# Nanobody substitutions against a thioesterase domain

The binder, a nanobody (VHH), covers a surface built mostly from β-strands, with adjoining loops and the edge of a helix, on a thioesterase domain-containing protein from Alphaproteobacteria. All structures and effects here are computed predictions, and none has been tested experimentally.

Target sequence: MPSWGNILKRIEKGEMEKAPPHVTALNLYAGKLTVLEPGRIRYDWPVDPAYMNPVAVFGGYLATLADQTCSFALMTMLKDDQNFTTVDLQMHFFRPVTEGVLACEGHVLNVSKTQAYVEAVFTNGDGKLALKARAVERIIPA

Starting nanobody: QVQLVETGGGLVQPGGSLRLSCTASGFDFDYYLMTWYRQAPGKQRELVAVINGDGDQTNYTDSVRGRFTISRDNTKNMVYLQMNSLKPEDTAVYYCNVRPSESWGQGTQVTVSS

Structure prediction before any mutation:
């Protein structure tokens, strides 16, 4: 059974050796978890040129970060006998991401026994809004 | 448009109790997770407790677990914080909040001192 609190603390310390395979494959440990509280997280991601097209960070990779950010926020609210799966992820892109450190904030808007509603808000290093995401998560037995 | 008004703070001796109240308006209260935060002088605002929209799921920061109880009354648009076994380290201004709102009330001062 997952221990969501232990997983999040390891992520906060940068200890990813027991992470699911997708975390390594997609380099999702490259940022730093700088806020970790029930229903709210902040993940500071240094822009990696490997994920850029000629203009900006690839939108698909930003969606990957948003999915992770929403998931981290929900994990702060889950019990050890719960698991979850994303059933909807919507993205709205406002500004390109090109450099610096991207502030990825996740907020649980509400959670019930079977569903959660989560928002991610990404802010560029200049303080301007880069994107917003909304996720619906289905909560299932672990 | 979001308005949050905190009441119930005061001066209390160690081991005492207080009950904080927060009146919320400007949003569909029972659809949202509600929180209590606190801020001691010279420190960052920190989470104390959280309660989901239905009121049946709660969580607490470790330093208050077992001593504080968050609850809500969706018919009155109110959230509460019952604080028992108060310690000097609980001294702070207490704020309620709704996510992802950036609006804050004035807060209510809790002072635990002999």
């Amino acid at each position: 059974m997952p221990s969501w609190g232990n997983i999040l603390k390891r992520i906060e310390k940068g200890e990813m050796e027991k992470a699911p395979p997708h975390v390594t494959a997609l380099n999702l440990y490259a940022g730093k978890l700088t806020v970790l509280e029930p229903g709210r997280i902040r993940y500071d991601w240094p822009v990696d040129p490997a994920y850029m097209n000629p203009v900006a960070v690839f939108g698909g990779y930003l969606a990957t970060l948003a999915d992770q950010t929403c998931s981290f926020a929900l994990m702060t609210m889950l019990k050890d006998d719960q698991n979850f799966t994303t059933v909807d992820l919507q993205m709205h892109f406002f500004r390109p991401v090109t450099e610096g450190v991207l502030a990825c904030e996740g907020h649980v808007l509400n959670v019930s026994k079977t569903q959660a509603y989560v928002e991610a808000v990404f802010t560029n290093g200049d303080g301007k809004l880069a994107l917003k995401a909304r996720a619906v998560e289905r909560i299932i037995p672990a | 448009q979001v308005q949050l008004v905190e009441t119930g703070g005061g001066l209390v001796q160690p081991g005492g109790s207080l009950r904080l109240s927060c009146t919320a308006s400007g949003f569909d209260f029972d659809y949202y997770l509600m929180t209590w935060y606190r801020q001691a002088p010279g420190k960052q605002r920190e989470l104390v407790a959280v309660i989901n929209g239905d009121g049946d799921q709660t969580n607490y920061t470790d330093s208050v677990r077992g001593r504080f109880t968050i609850s809500r009354d969706n018919t009155k648009n109110m959230v509460y914080l019952q604080m028992n076994s108060l310690k000097p380290e609980d001294t702070a201004v207490y704020y309620c909040n709704v996510r992802p709102s950036e609006s804050w009330g004035q807060g209510t001062q809790v002072t635990v001192s002999s």

Numbering runs sequentially along each chain, with no antibody scheme. At the start, the binder's CDR1 and CDR2 lie along target residues V108 to S112 and reach the target's helical M77. Framework residues Y37 and L47, together with R99 of CDR3, meet the target's E37 to G39 segment. Each mutant is built on, and compared with, the best design so far, called the reference.

## N52→I and G53→Q

Together, these CDR2 substitutions are computed to be strongly unfavorable. In the reference, binder N52 rests against target V111 and hydrogen bonds to its backbone, while the backbone of binder G53 bonds to target N110. Isoleucine cannot make a side-chain hydrogen bond, and glutamine adds bulk where there was none. Either could be responsible, and the mutant has no reliable pose to help decide.

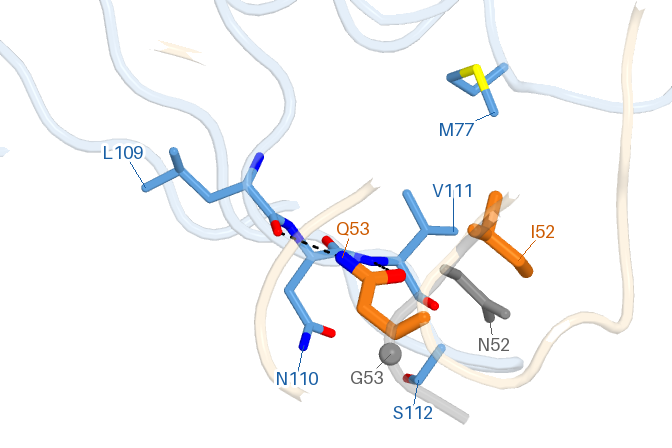
N52→I and G53→Q near target N110, V111 and S112, with old side chains gray, new ones orange and target residues blue. Here and below, any dashes link polar atoms that lie close in one sampled model; the text follows the consensus of the predictions, so the two can differ.

## Q57→I

Isoleucine at this CDR2 position is computed to be favorable. The binder's glutamine hydrogen bonds to the backbone of target S112, whereas isoleucine lies against that residue. A flexible polar side chain at a loop edge may gain little from a bond that water could also supply, so compact nonpolar contact is plausibly worth more. I57 enters the reference.

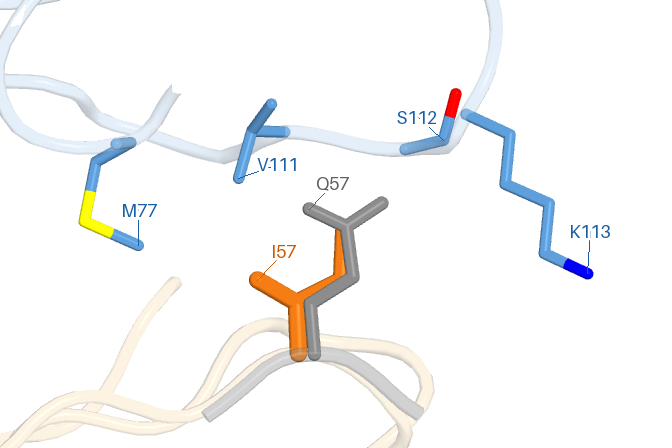
Q57→I with target V111, S112 and K113.

## D56→Y

The neighboring CDR2 substitution, D56→Y, is computed to be strongly unfavorable. Binder D56 only grazes target K113, and the mutant cannot be placed with confidence. So light a contact does not explain the result. The aspartate may support the CDR2 turn or complement the lysine's charge, or the ring may simply not fit.

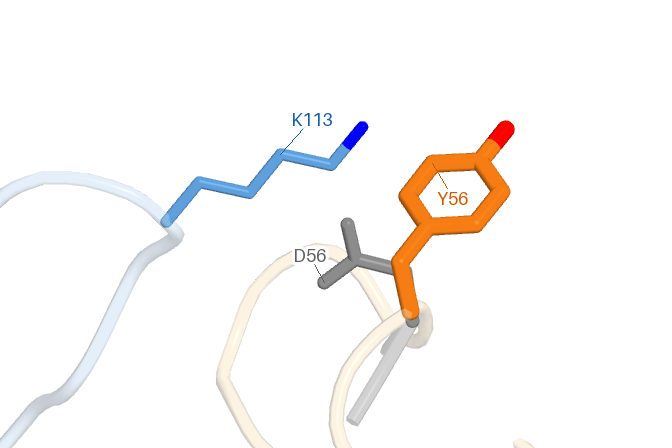
D56→Y beside target K113.

## R99→A

Trimming this CDR3 arginine to alanine is computed to be about neutral. Binder R99 forms a salt bridge with target E37, hydrogen bonds to the backbone of target P38 and G39, and leans on G39. Alanine instead touches target H107. The bond from binder Y37 to target E37 also disappears, as does the contact of binder P100 with target L109. These polar interactions apparently bring little net benefit, perhaps because they barely repay the cost of shedding water. The reference keeps R99.

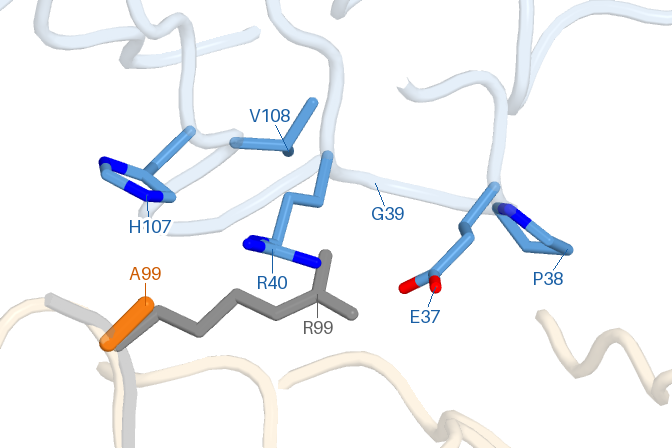
R99→A with target E37, P38, G39 and H107.

## G53→L

On its own, leucine at CDR2 position 53 is computed to be highly unfavorable. The reference glycine hydrogen bonds to target N110 through its backbone, and the mutant yields no dependable complex. As glutamine also appears in a mutant that fares badly, the likely reading is that this close approach needs glycine's small size or backbone freedom.

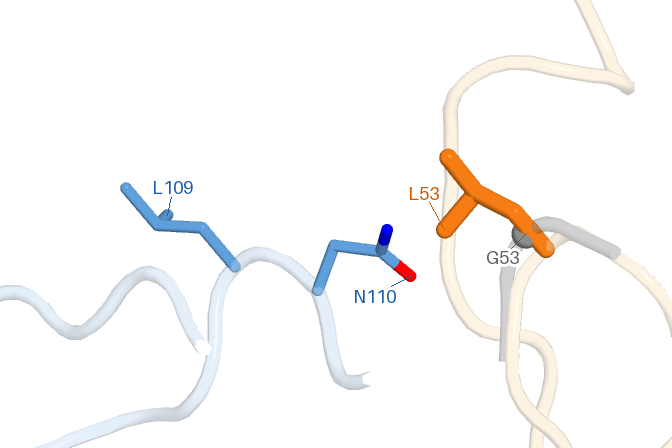
G53→L next to target L109 and N110.

## N52→W

For tryptophan at CDR2 position 52, the computed effect is strongly unfavorable. The binder's asparagine both fits against target V111 and bonds to its backbone. A large indole probably cannot reproduce that geometry, although the mutant's pose is too uncertain to show a specific clash.

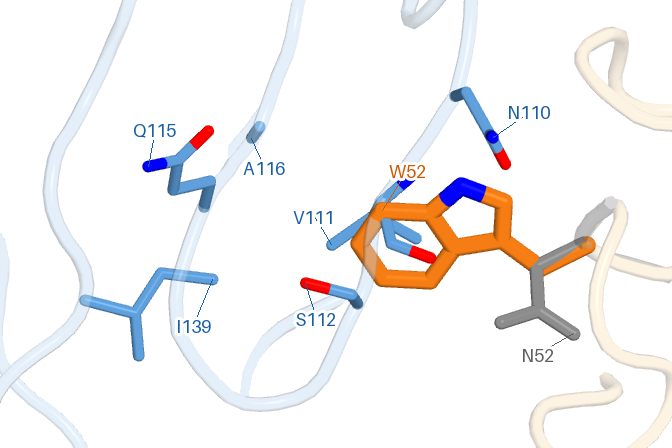
N52→W, laid onto the earlier design's pose, with target N110, V111 and S112.

## N59→V

This CDR2 substitution is computed to be favorable. Binder N59 touches target P38, and valine keeps that contact while also reaching target M77. Nearby, binder V50 gains contact with P38. Proline and methionine side chains offer an amide little to bond with, so a small hydrophobic residue likely suits them better. V59 joins I57 in the reference.

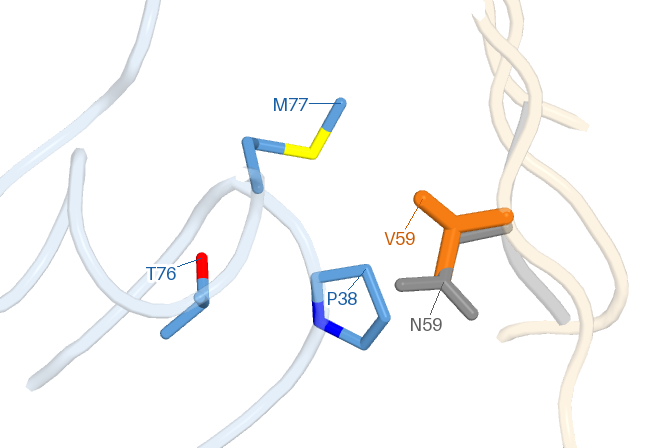
N59→V with target P38, T76 and M77.

## L33→Q and I57→L

Combining L33→Q in CDR1 with I57→L in CDR2 is computed to be very unfavorable. Binder L33 sits against target M77 and V108 and makes a backbone-to-backbone hydrogen bond with target L109. Glutamine keeps that bond, adds one to the V108 backbone and lies along V108 to N110, but leaves M77. Meanwhile, the firm contact of binder I57 with target V111 and S112 gives way to a leucine that only brushes M77 and V111.

The added hydrogen bond does not rescue the pair. A polar group in a hydrophobic patch and a looser fit at position 57 are both plausible costs, and this mutant cannot separate them.

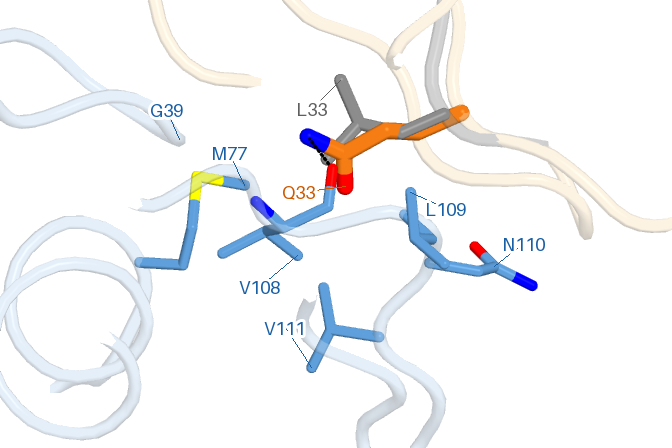
L33→Q among target M77, V108, L109 and N110.

## R99→G and P100→T

This CDR3 pair leaves the computed interface essentially unchanged. In the present reference, binder R99 bonds to the backbone of target P38 and G39 and lies against G39 and R40, while glycine merely skims target H107. Binder P100 touches target H107 and L109, and threonine retains only H107. The arginine's contacts again look dispensable. Neither substitution is adopted.

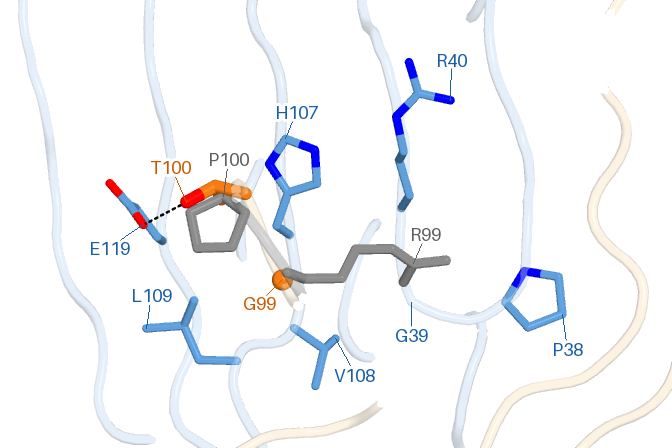
R99→G and P100→T with target G39, R40, H107 and L109.

## D30→S and Y31→F

These CDR1 substitutions are together computed to be favorable. Binder D30 has only marginal contact with target N110, and serine has no consistent partner. Binder Y31 hydrogen bonds to N110 through its backbone. Phenylalanine preserves that bond and also settles against target N110 and Y117.

The new ring contacts are the most visible explanation, since a ring without a hydroxyl is easier to bury, but removing the aspartate's charge could contribute too. Both S30 and F31 pass into the reference.

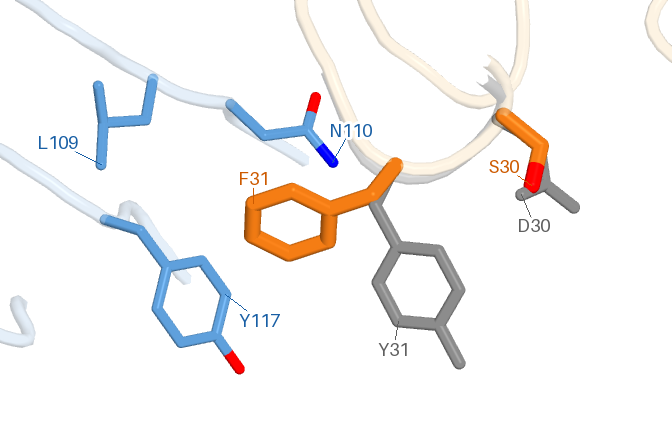
D30→S and Y31→F with target L109, N110 and Y117.

## Y32→I and P100→V

With Y32→I in CDR1 and P100→V in CDR3, the mutant is computed to be strongly unfavorable. Binder Y32 rests on target L109, which isoleucine hardly reaches. Valine at position 100 contacts target R40 in place of the proline's partner, H107. Elsewhere, binder F31 loses its side-chain contact with target N110, and binder R99 loses its bonds to the target's P38 and G39 backbone. Both loops seem disturbed, and the cost cannot be assigned to either substitution alone.

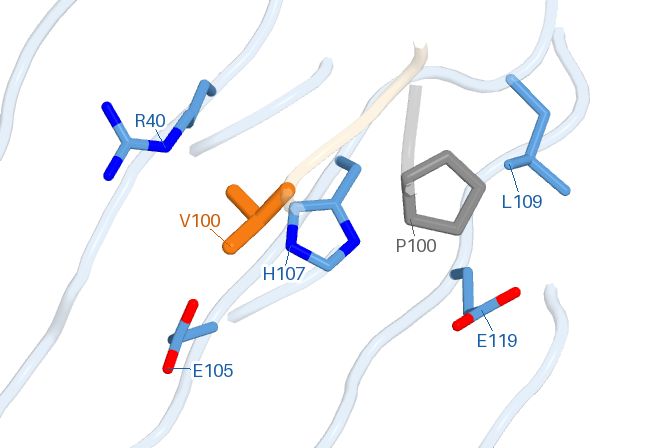
P100→V with target R40, H107 and L109.

## Y32→V and R99→E

Pairing Y32→V in CDR1 with R99→E in CDR3 is also computed to be strongly unfavorable. Glutamate trades the arginine's contacts with target P38 and G39 for a salt bridge to target R40 and a hydrogen bond to target H107, lying against both. Valine, however, only grazes target L109 and N110, and binder F31 comes away from target N110 and Y117.

Given the tolerance seen so far at position 99, the missing tyrosine is the likelier cause, though the glutamate is not tested alone. A new salt bridge is evidently no guarantee of a predicted gain.

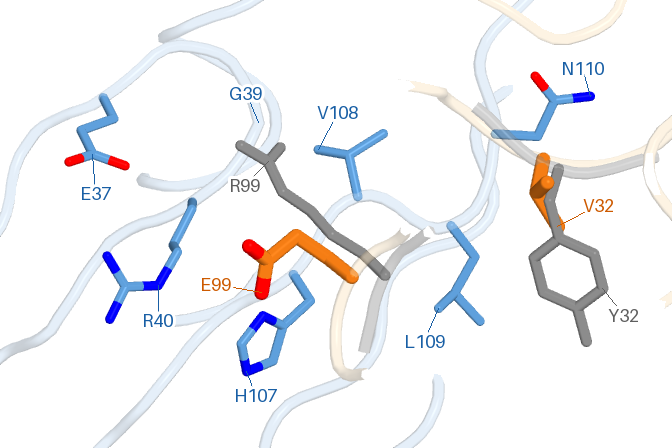
Y32→V and R99→E with target R40, H107, L109 and N110.

## P100→G

Glycine at CDR3 position 100 is computed to be roughly neutral. The proline's contact with target H107 fades to a light touch on H107 and E119, while binder R99 picks up contact with target V108. Either the proline contributes little or its neighbor compensates. P100 stays in the reference.

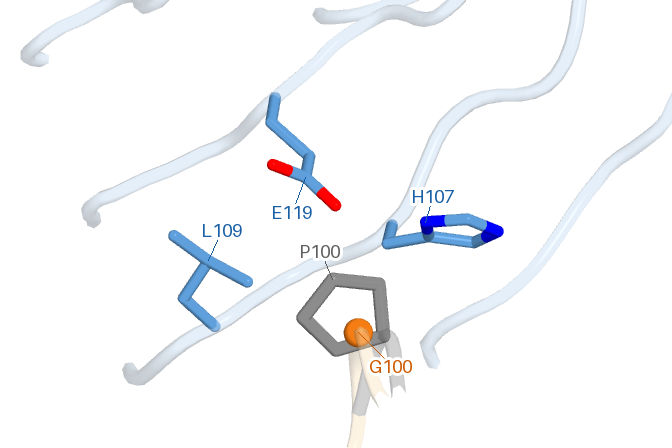
P100→G with target H107, L109 and E119.

## F31→V

Shrinking this CDR1 residue to valine is computed to be unfavorable. The binder's backbone bond to target N110 survives, but the side-chain contacts with target N110 and Y117 are lost. Hydrophobicity alone therefore seems insufficient, and the ring's reach and flat face probably matter. This supports a role for F31 in the earlier gain without settling that of S30.

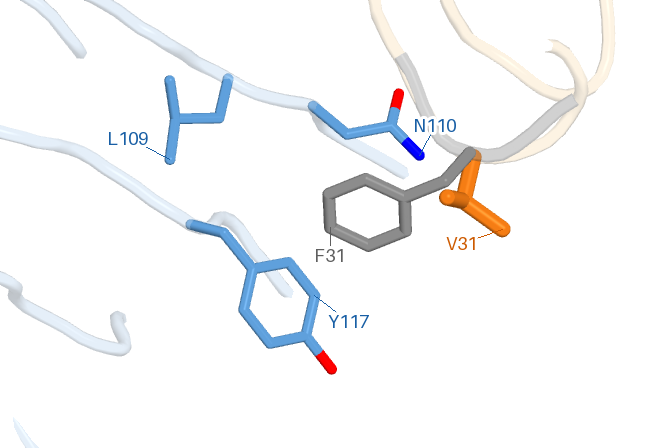
F31→V with target L109, N110 and Y117.

## Y32→L

As a single CDR1 substitution, Y32→L is computed to be unfavorable. Where the binder's tyrosine lies firmly against target L109, leucine makes only glancing contact with L109 and N110. Binder F31 again loses side-chain contact with N110, and binder R99 loses its bond to the target's P38 backbone. All the aliphatic replacements at position 32 coincide with a loosened F31, suggesting that Y32 both covers L109 and positions its neighbor.

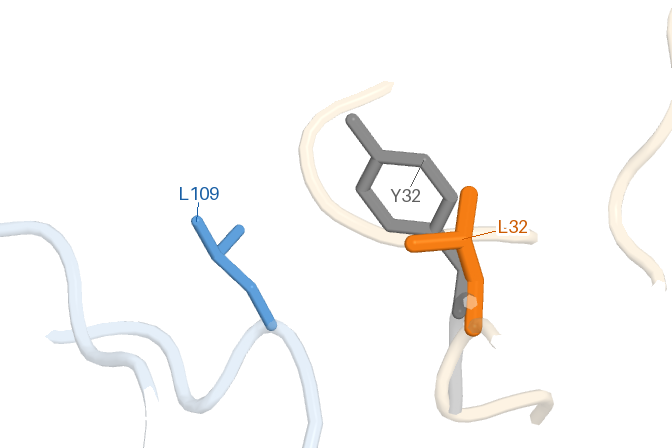
Y32→L beside target L109.

## R99→F

An aromatic ring at CDR3 position 99 makes no appreciable computed difference. Phenylalanine gives up the arginine's bonds to the backbone of target P38 and G39 and lies against target R40 and H107, while binder P100 loses its own contact with H107. The ring may just exchange one modest set of interactions for another, and it is not carried forward.

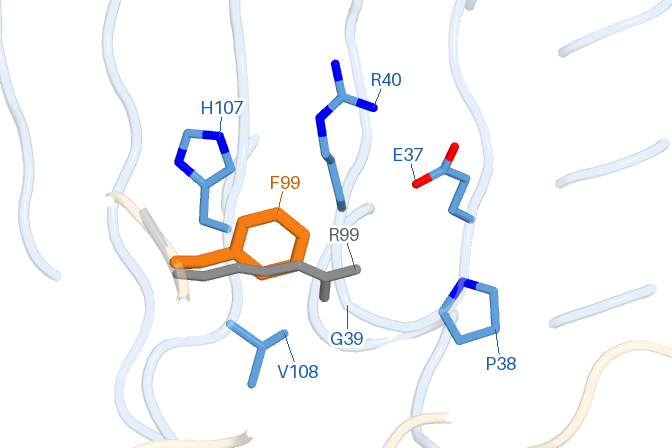
R99→F with target P38, G39, R40 and H107.

## R99→P

Proline at the same position is computed to be favorable. It abandons the arginine's contacts with target P38 and G39 and rests against target L109. Binder L33 also shifts its side-chain contact from target V108 to L109.

Since alanine and phenylalanine are neutral here, neither removing the charge nor adding hydrophobicity appears to be enough. Proline may stiffen the short CDR3 while helping to enclose L109. P99 becomes part of the reference.

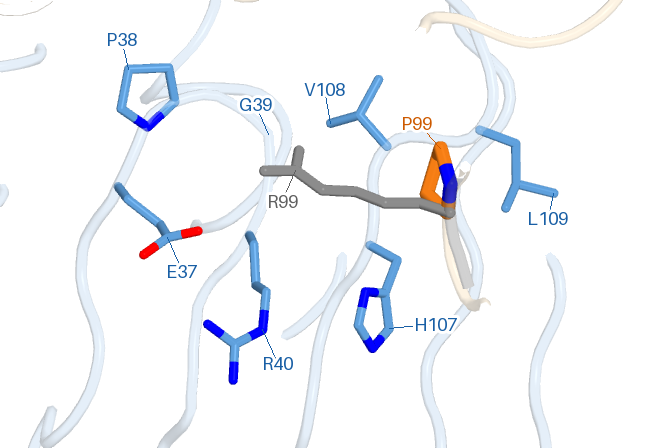
R99→P with target P38, G39, V108 and L109.

## N52→W

On the updated reference, this CDR2 substitution is again computed to be strongly unfavorable. Binder N52 still touches target V111 and bonds to its backbone, and the tryptophan mutant once more lacks a credible pose. Gains elsewhere do not appear to relax the need for a small polar residue here.

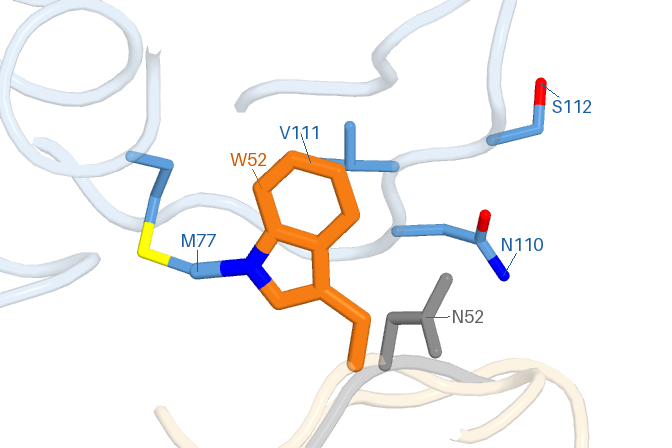
N52→W with target N110, V111 and S112.

## The resulting design

The best design carries D30→S, Y31→F, Q57→I, N59→V and R99→P. It is computed to be far more favorable than the starting nanobody, and its interface is predicted with confidence.

Final nanobody: QVQLVETGGGLVQPGGSLRLSCTASGFDFSFYLMTWYRQAPGKQRELVAVINGDGDITVYTDSVRGRFTISRDNTKNMVYLQMNSLKPEDTAVYYCNVPPSESWGQGTQVTVSS

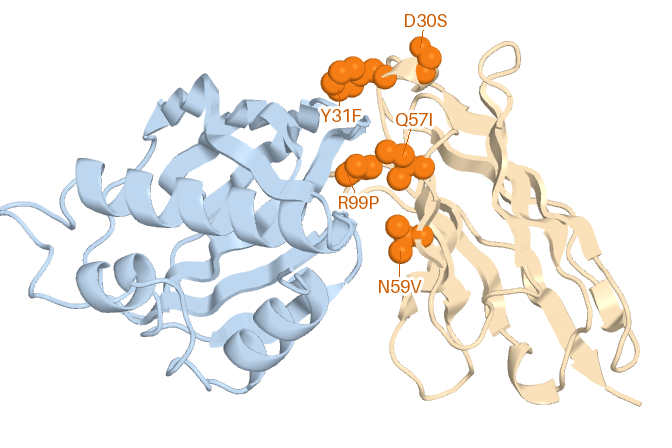
The whole final complex, with the target pale blue, the binder pale orange and side chains that differ from the start as orange spheres.

## What this target wants from a binder

The predictions favor hydrogen bonding along the target's L109 to V111 strand, surrounded by well-fitted nonpolar contacts. The bonds come from the backbones of binder F31, L33 and G53 and from N52. Keep asparagine at binder position 52 and glycine at 53.

Around that strand, they favor phenylalanine at binder position 31 against target N110 and Y117, with Y32, L33 and P99 gathered on target L109. Compact, branched hydrophobic residues suit binder position 57, against target V111 and S112, and position 59, which joins V50 on target P38 and M77. Framework Y37 and L47 cover target E37 and P38, but neither is varied.

Binder positions 99 and 100 tolerate several side chains, with only proline at 99 giving a predicted gain. The predictions argue against bulk at 52 or 53, tyrosine at 56, and aliphatic replacements for the rings at 31 and 32. They also caution against trading nonpolar fit for an extra hydrogen bond or salt bridge, though that evidence comes from paired substitutions.